The binder covered a broad patch on an Mth938-like domain-containing protein from Betaproteobacteria. This surface combined a loop bearing an exposed phenylalanine, neighbouring strands and nonpolar helix faces, with charged side chains scattered among them. All structures and binding outcomes here were predicted from modelled interfaces, not measured.

Target sequence: MKLQSDPHSGAHTITGYGDGYVEINQIAYSHAVLLRSDGEILAWPVASFDDLASAHFADMAILKPELILIGTGKRQRFPRPELLKTLIDAKIGFEVMDSQAACRTYNILVGEGRQVLLALIVEAP

Starting binder, a 67-residue minibinder with three helices: QFDPSDFSFFFDGFTPEEVEIYREYFEKGGEFFANMFSSEESKEFWRKKWAADLKAAEAYLERKRQQ

Predicted starting complex, target first:
Amino acid sequence: MKLQSDPHSGAHTITGYGDGYVEINQIAYSHAVLLRSDGEILAWPVASFDDLASAHFADMAILKPELILIGTGKRQRFPRPELLKTLIDAKIGFEVMDSQAACRTYNILVGEGRQVLLALIVEAP
Amino acid sequence: QFDPSDFSFFFDGFTPEEVEIYREYFEKGGEFFANMFSSEESKEFWRKKWAADLKAAEAYLERKRQQ
Repeated sequence: MKLQSDPHSGAHTITGYGDGYVEINQIAYSHAVLLRSDGEILAWPVASFDDLASAHFADMAILKPELILIGTGKRQRFPRPELLKTLIDAKIGFEVMDSQAACRTYNILVGEGRQVLLALIVEAP
Repeated sequence: QFDPSDFSFFFDGFTPEEVEIYREYFEKGGEFFANMFSSEESKEFWRKKWAADLKAAEAYLERKRQQ
């Protein structure tokens, strides 16, 4: 599946998402990523939703994003709130959705100039 | 017609205290998220999604009170 990118953005844009991959600026990644609109593409050491732990979220607050999008794989699933405590305490907004929806939402927000951090789970086929 | 309470299963396995944290978050946070978008259509879509998430949490808590 290919996603439309905004050609006016200088930021990282998601150009595809499918079984076992995410495509960023037309380059495929076969693992979960932390993606900042204006920063590095980082490998996120989360193979599945069930691997999530507090440490996976604690470092996000240091990046001080306007918003965090959490793509939870093929289906929307809510992390236990204790895992999100650092974000809640820092009053950093987040939204949980399936990973395909997260990719589309990320592109829209980046196209509108928002400082978004995408935490994207990529589930194996 | 689709009923948001049909998604209360999102919280299966959570304690009521955990779900109350999400219920409060959904109740208070939908305007913040919607206001990240410039179009009124996007704002309304996300307000509805957060309202549906709120209803799912409320349905879960009601179900647990009756257990």

Each candidate was made from the best design so far, and substitutions always refer to the binder.

## Candidate 1: Met36Leu

Following Met36Leu, the target was predicted to be bound less well than by the starting design. In the binder's second helix, Met36 had rested against target Glu66, Leu67 and Arg114. Leucine kept the packing and backbone hydrogen bond with Arg114 but lost the other two, perhaps because its branched chain is shorter and less flexible. Methionine stayed.

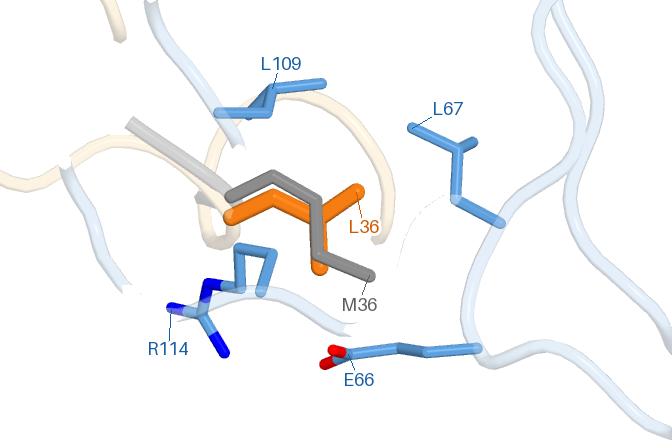
Met36Leu, with the old side chain in gray, the new one in orange, and target Glu66, Leu67 and Arg114 in blue. Only one of the repeated predictions is pictured each time, with dashes for its possible hydrogen bonds; only those that persist from model to model count as bonds in the text.

## Candidate 2: Asp53Arg

The Asp53Arg variant gained predicted affinity. Asp53, in the binder's third helix, had placed a negative charge beside target Glu95. Arginine formed a salt bridge with that glutamate, lay against target Phe78 and hydrogen-bonded to the backbone of target Val96. Turning repulsion into attraction probably outweighed the losses, which included binder Lys49's bonds to target Gln76 and Glu95. This became the best design so far.

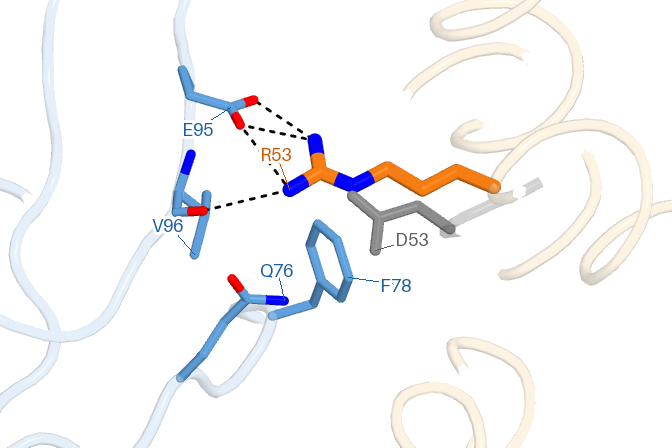
Asp53Arg beside target Phe78, Glu95 and Val96.

## Candidate 3: Glu18Asp + Ile21Leu + Phe37Ala

The modelled interface for Glu18Asp + Ile21Leu + Phe37Ala was far worse than that of the best design so far. Binder Glu18 had paired with target Arg80, binder Ile21 had touched target Pro81, and binder Phe37 had covered target Thr105, Ile108 and Leu109. The variant could not be placed reliably. Stripping the ring from that largely nonpolar patch was a plausible cause, though not an isolated one.

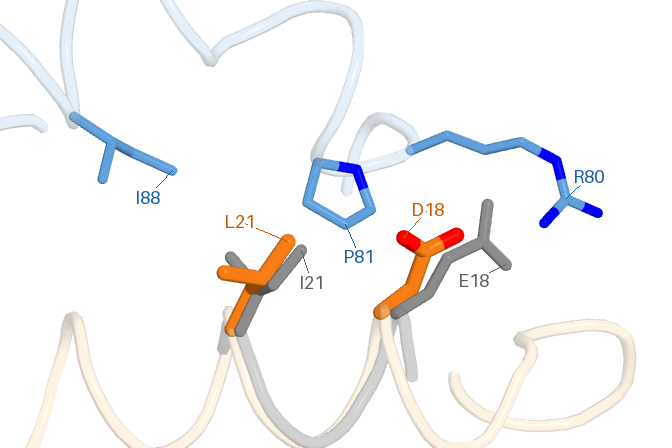
Glu18Asp and Ile21Leu, laid onto the earlier design's pose, near target Arg80 and Pro81.

## Candidate 4: Trp46Tyr

Trp46Tyr counted as neutral for predicted binding. In the third helix, tryptophan's packing against target Glu95 and Met97 gave way to a hydrogen bond from tyrosine to target Thr105, and binder Lys49 regained its salt bridge to Glu95. The exchange appeared to be even, and tryptophan was retained.

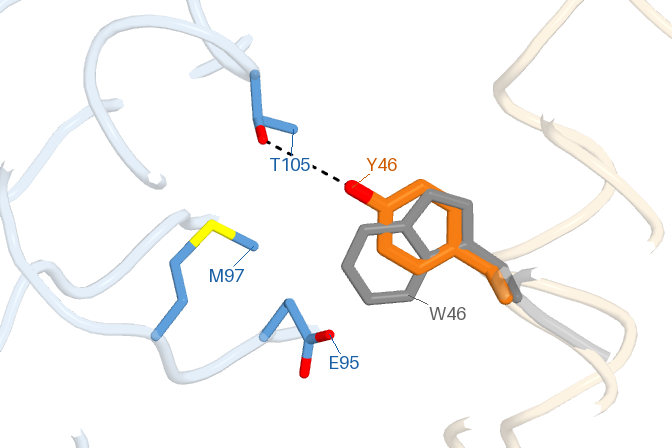
Trp46Tyr among target Glu95, Met97 and Thr105.

## Candidate 5: Glu18Lys + Phe33Ser + Phe37Gln

The computed effect of Glu18Lys + Phe33Ser + Phe37Gln on binding was strongly negative. No dependable bound arrangement emerged. Binder Phe33 had sat against target Leu67, Leu69 and Glu95, and both it and binder Phe37 became polar, while lysine reversed the charge facing target Arg80. Any of the three could have contributed.

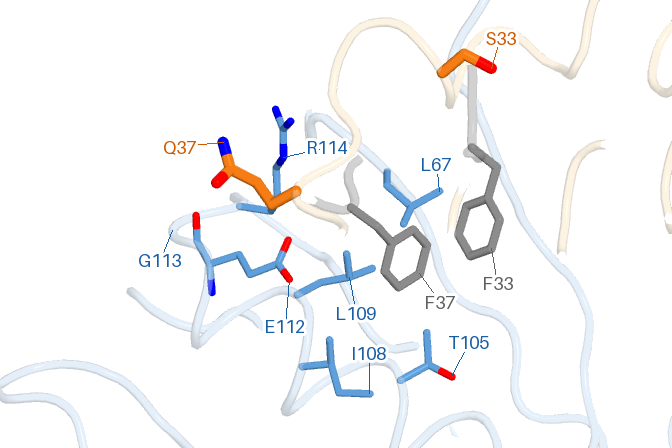
Phe37Gln and Phe33Ser, overlaid on the earlier design's pose, with target Leu67, Ile108 and Leu109.

## Candidate 6: Phe10Asp + Met36Leu + Trp46Val

Introduced into the best design so far, Phe10Asp + Met36Leu + Trp46Val produced no net change in predicted binding and was not kept. Binder positions 10 and 46 both lost steady contact, suggesting that their rings were dispensable. Unlike in candidate 1, binder Leu36 reached target Leu67, and binder Phe33 traded target Leu69 for Gly93 and Phe94. Such adjustments may have offset the losses.

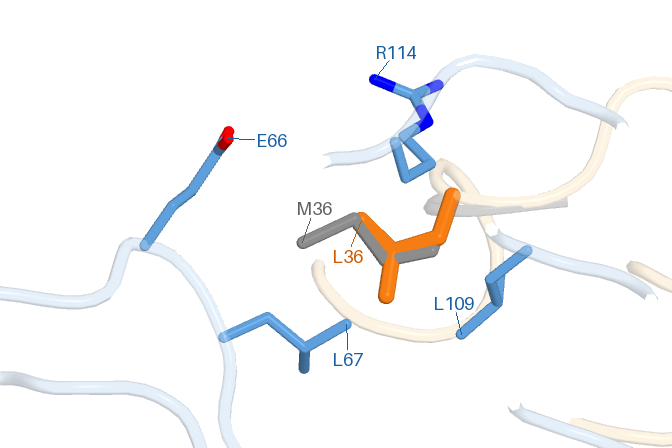
Met36Leu next to target Glu66, Leu67 and Arg114.

## Candidate 7: Phe10Asp

With Phe10Asp alone, the target was expected to be bound about as well as before. Aspartate gave up the first-helix ring's contacts with target Gln76 and Phe78. Binder neighbours seemed to compensate, as the Ser8 backbone hydrogen-bonded to Gln76 and Phe9 met Phe78. The substitution was not adopted.

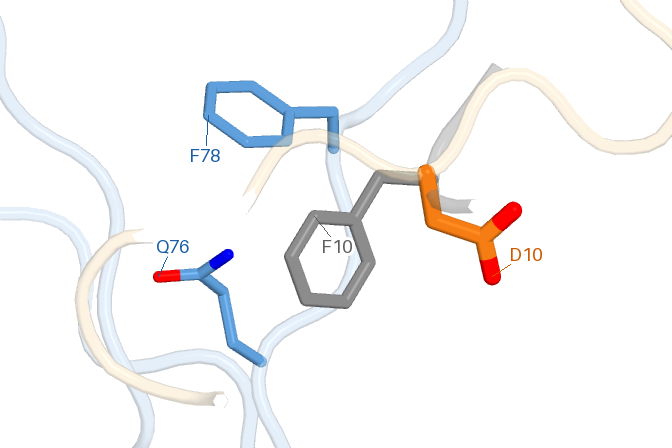
Phe10Asp near target Gln76 and Phe78.

## Candidate 8: Phe10Leu

The Phe10Leu variant roughly kept its predicted affinity. Leucine touched target Gln76 and Phe78 just as phenylalanine had, so these contacts did not seem to need an aromatic ring. The best design so far was unchanged.

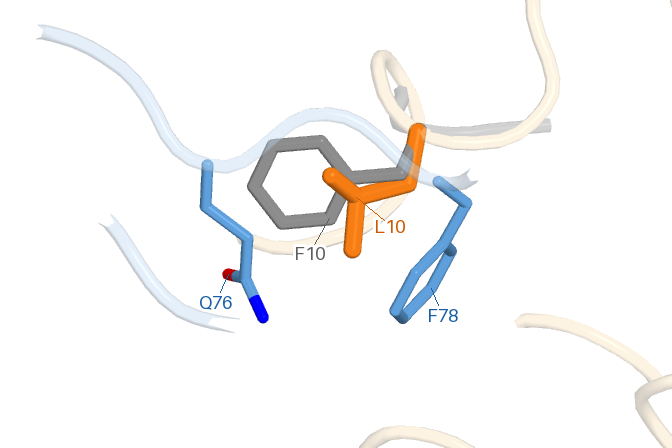
Phe10Leu beside target Gln76 and Phe78.

## Candidate 9: Phe33His

For Phe33His, the modelled interface was worse than that of the best design so far. Phenylalanine, in the second helix, had nestled against target Leu67, Leu69 and Glu95, whereas histidine only grazed Leu67 and Glu95. A smaller, more polar ring was probably a poor partner for the leucines.

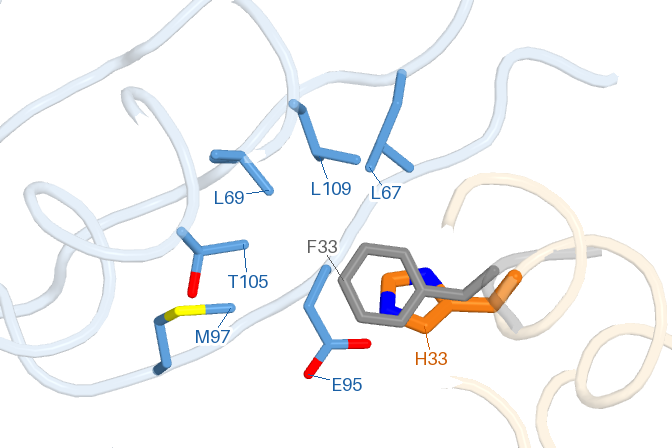
Phe33His with target Leu67, Leu69 and Glu95.

## Candidate 10: Phe10Asp + Phe14Trp + Met36Leu

Phe10Asp + Phe14Trp + Met36Leu came out a loser for predicted binding. In the binder's first loop, Trp14 added target Pro79 and Pro81 to existing contacts with Phe78 and Arg80. However, hydrogen bonds from binder Gly13 to target Arg80 and binder Trp50 to target Glu95 disappeared. The other two substitutions had been tolerated in candidate 6, which cast suspicion on the bulky tryptophan without proving it responsible.

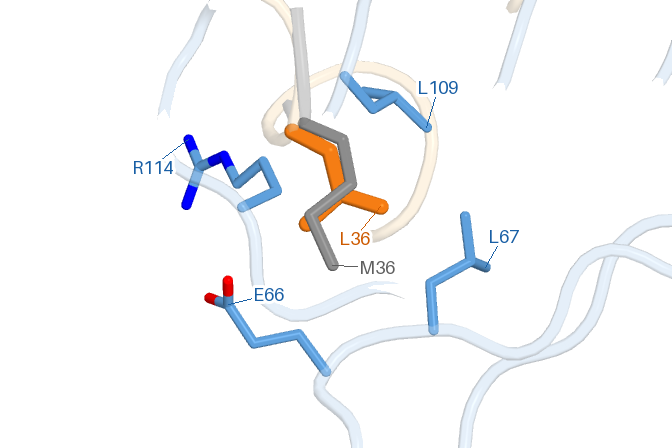
Met36Leu amid target Glu66, Leu67 and Arg114.

## Candidate 11: Phe37Pro

The predicted effect of Phe37Pro on binding was severely negative. This single change, in the loop after the second helix, left no trustworthy model of the complex. Proline removed the aromatic ring covering target Thr105, Ile108 and Leu109 and also restricts the backbone, so lost packing, altered loop shape or both could have been responsible.

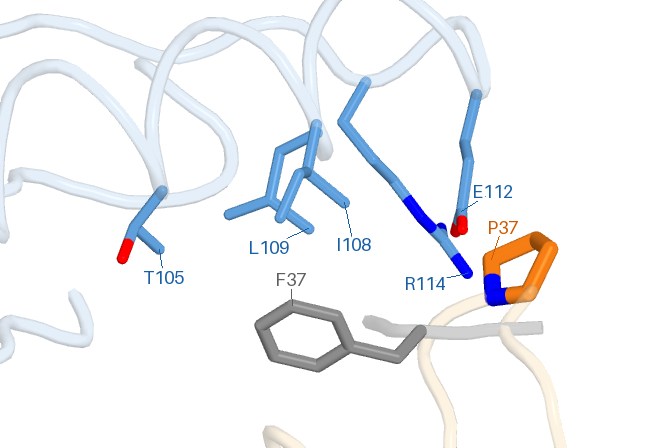
Phe37Pro, laid onto the earlier design's pose, by target Thr105, Ile108 and Leu109.

## Candidate 12: Phe14Gln

Placed in the best design so far, Phe14Gln produced a loss in predicted binding. The ring had leaned on target Phe78 and Arg80, but glutamine merely brushed Pro81. Binder Gly13 again lost its backbone hydrogen bond to Arg80, suggesting that phenylalanine both supplied packing and positioned the loop.

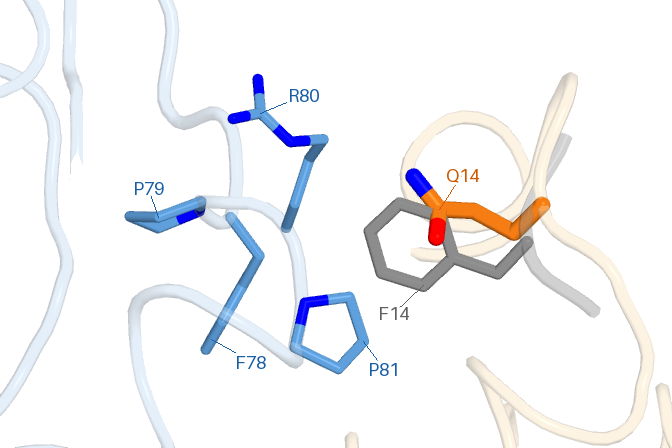
Phe14Gln alongside target Phe78, Arg80 and Pro81.

## Candidate 13: Phe10Val

After Phe10Val, the target was predicted to be bound about equally well. Valine kept contact with target Phe78 but not Gln76. With aspartate, leucine and valine all tolerated, binder position 10 appeared to contribute little, and phenylalanine remained.

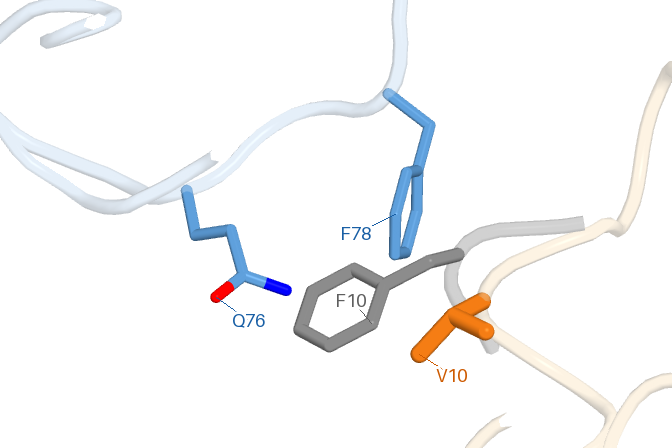
Phe10Val near target Gln76 and Phe78.

## Candidate 14: Ile21Leu + Phe33His + Met36Ala

The Ile21Leu + Phe33His + Met36Ala variant lost a great deal of predicted affinity. Leucine still touched target Pro81. Histidine hydrogen-bonded to target Glu95 but left Leu67 and Leu69. Alanine met target Leu67 and kept the backbone bond to Arg114, but no longer packed against Glu66 or Arg114. Thinner packing at two nearby positions probably outweighed the contacts gained elsewhere.

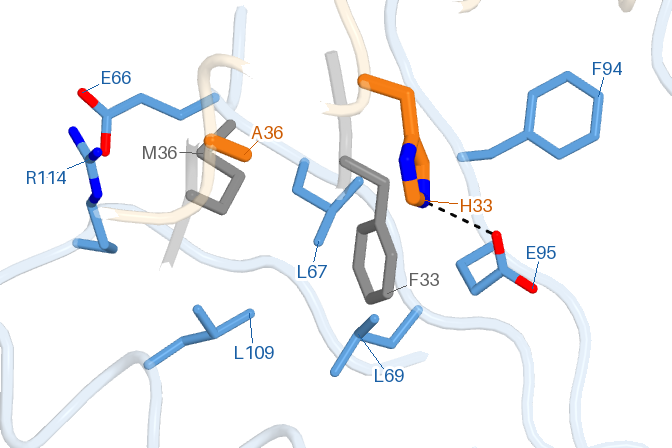
Met36Ala and Phe33His with target Glu66, Leu67, Glu95 and Arg114.

## Candidate 15: Phe14Asp + Phe37Leu + Trp46Phe

The computed interface for Phe14Asp + Phe37Leu + Trp46Phe fell far below that of the best design so far. Its placement was too uncertain to assign new contacts. Binder position 46 had already accepted other residues, so the likelier causes were the rings removed from beside target Phe78 and Leu109.

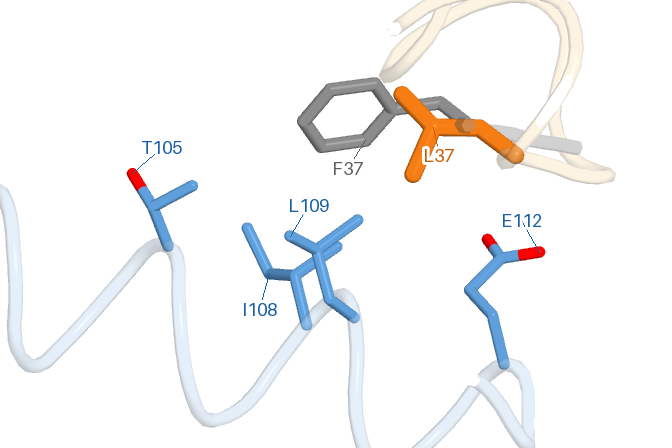
Phe37Leu with target Thr105, Ile108 and Leu109.

## Candidate 16: Lys49Trp

Lys49Trp was a heavy loser for predicted binding. In the third helix, lysine had only skimmed target Gln76, while tryptophan made a hydrogen bond to target Glu95. These contacts did not explain the drop. Added bulk or the loss of positive charge near Glu95 might have mattered.

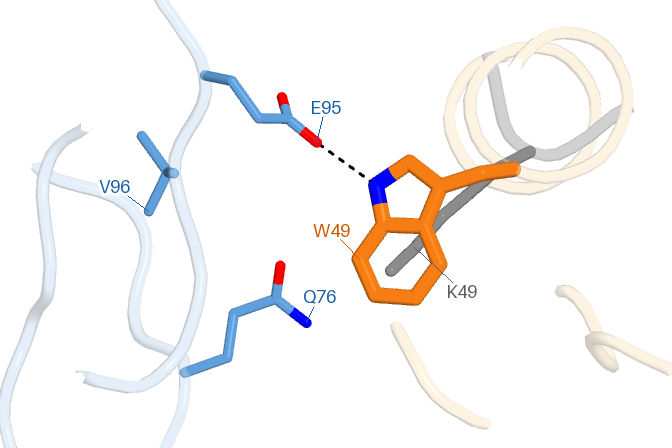
Lys49Trp beside target Gln76, Glu95 and Val96.

## Candidate 17: Ile21Trp + Met36Arg + Phe37Tyr

The modelled effect of Ile21Trp + Met36Arg + Phe37Tyr on binding was sharply negative. Tryptophan extended its packing to target Leu84 and Ile88. Arginine formed a salt bridge with target Glu66 but approached the like-charged Arg114. Tyrosine held only target Leu109, losing Thr105 and Ile108. Binder Asn35 and Ser38 also lost backbone hydrogen bonds to target Arg114 and Glu112, respectively, suggesting that this whole stretch had been disturbed.

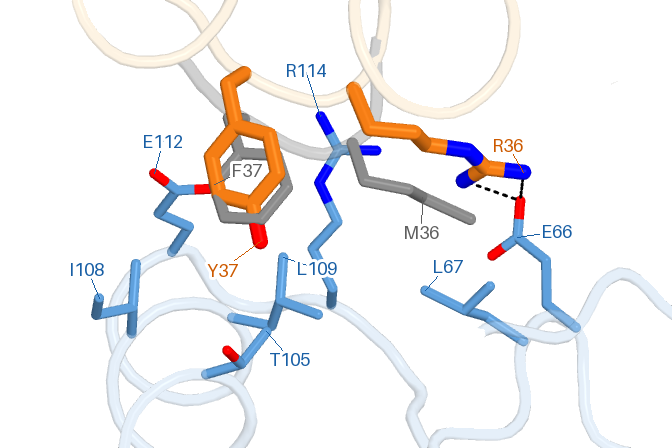
Met36Arg and Phe37Tyr among target Glu66, Leu109, Glu112 and Arg114.

## Candidate 18: Ser5Ala + Glu18Gln + Gly29Arg

Added to the best design so far, Ser5Ala + Glu18Gln + Gly29Arg produced a gain in predicted binding. In the binder's second helix, Gln18 gave up the salt bridge to target Arg80, stayed against Pro81 and hydrogen-bonded to Glu82, which a neutral amide can approach without repulsion. Binder Arg29 reached the backbone of target Lys91, where glycine had made no steady contact. Binder position 5 had no lasting contact before or after. No substitution could be credited alone, and all three were carried forward.

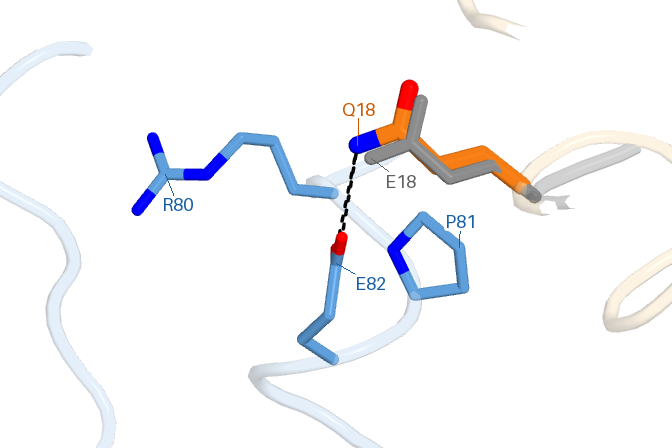
Glu18Gln next to target Arg80, Pro81 and Glu82.

## Candidate 19: Ser42His + Lys49Arg + Trp50Phe

Following Ser42His + Lys49Arg + Trp50Phe, the target was predicted to be bound far less well than by the best design so far. Along the third helix, histidine gained contact with target Ile108, arginine bonded to target Gln76 and Glu95, and phenylalanine kept tryptophan's contact with Glu95. Binder Tyr22 and Phe32 lost contact with target Phe94 and Leu67, respectively, but other contacts appeared, leaving so large a drop unexplained.

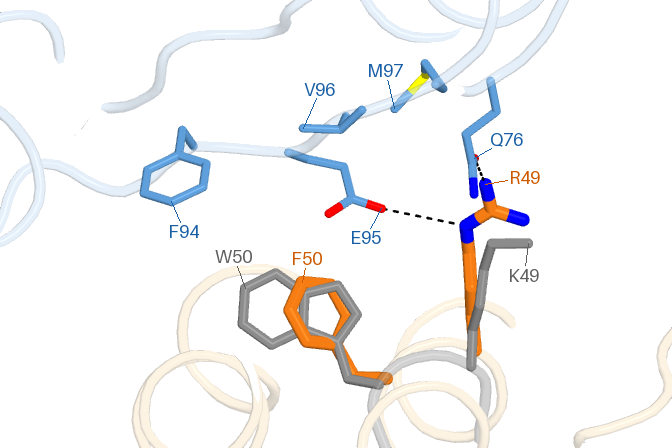
Lys49Arg and Trp50Phe near target Gln76, Phe94 and Glu95.

## The resulting design

The best design overall was candidate 18, which carried Ser5Ala + Glu18Gln + Gly29Arg + Asp53Arg. It was predicted to bind far better than the starting design, through a confidently modelled interface.

Final sequence: QFDPADFSFFFDGFTPEQVEIYREYFEKRGEFFANMFSSEESKEFWRKKWAARLKAAEAYLERKRQQ

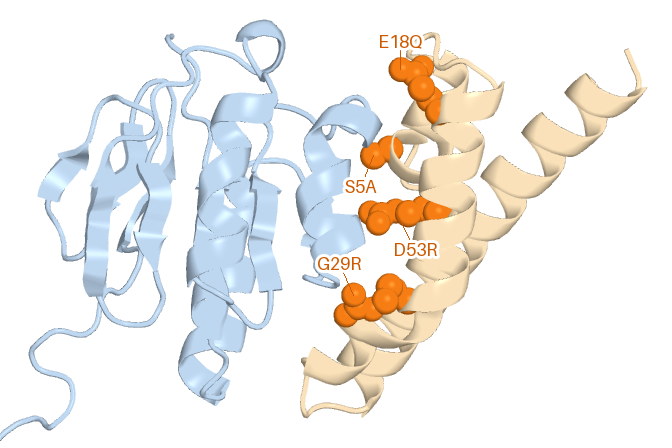
The final complex, with the target in pale blue, the binder in pale orange and the side chains that differ from the start as orange spheres.

The predictions favored an aromatic core on the binder: Phe14 against target Phe78, Arg80 and Pro81, Phe33 against the strand surface around target Leu67, and Phe37 against target Thr105, Ile108 and Leu109. Every candidate that altered one of these fared worse, and always far worse when position 37 was included. Methionine was the safest choice at binder position 36. Binder Tyr22 and Tyr25 hydrogen-bonded to the target backbone but were never varied.

Around that core, the predictions favored polar side chains matched to their surroundings: arginine at binder position 53 facing target Glu95 and, as part of a set, glutamine at 18 and arginine at 29. Binder positions 10 and 46 tolerated smaller residues without benefit. The predictions argued against an acidic residue at 53, tryptophan at 49, polar replacements for the core phenylalanines, and assuming that extra contacts meant tighter binding.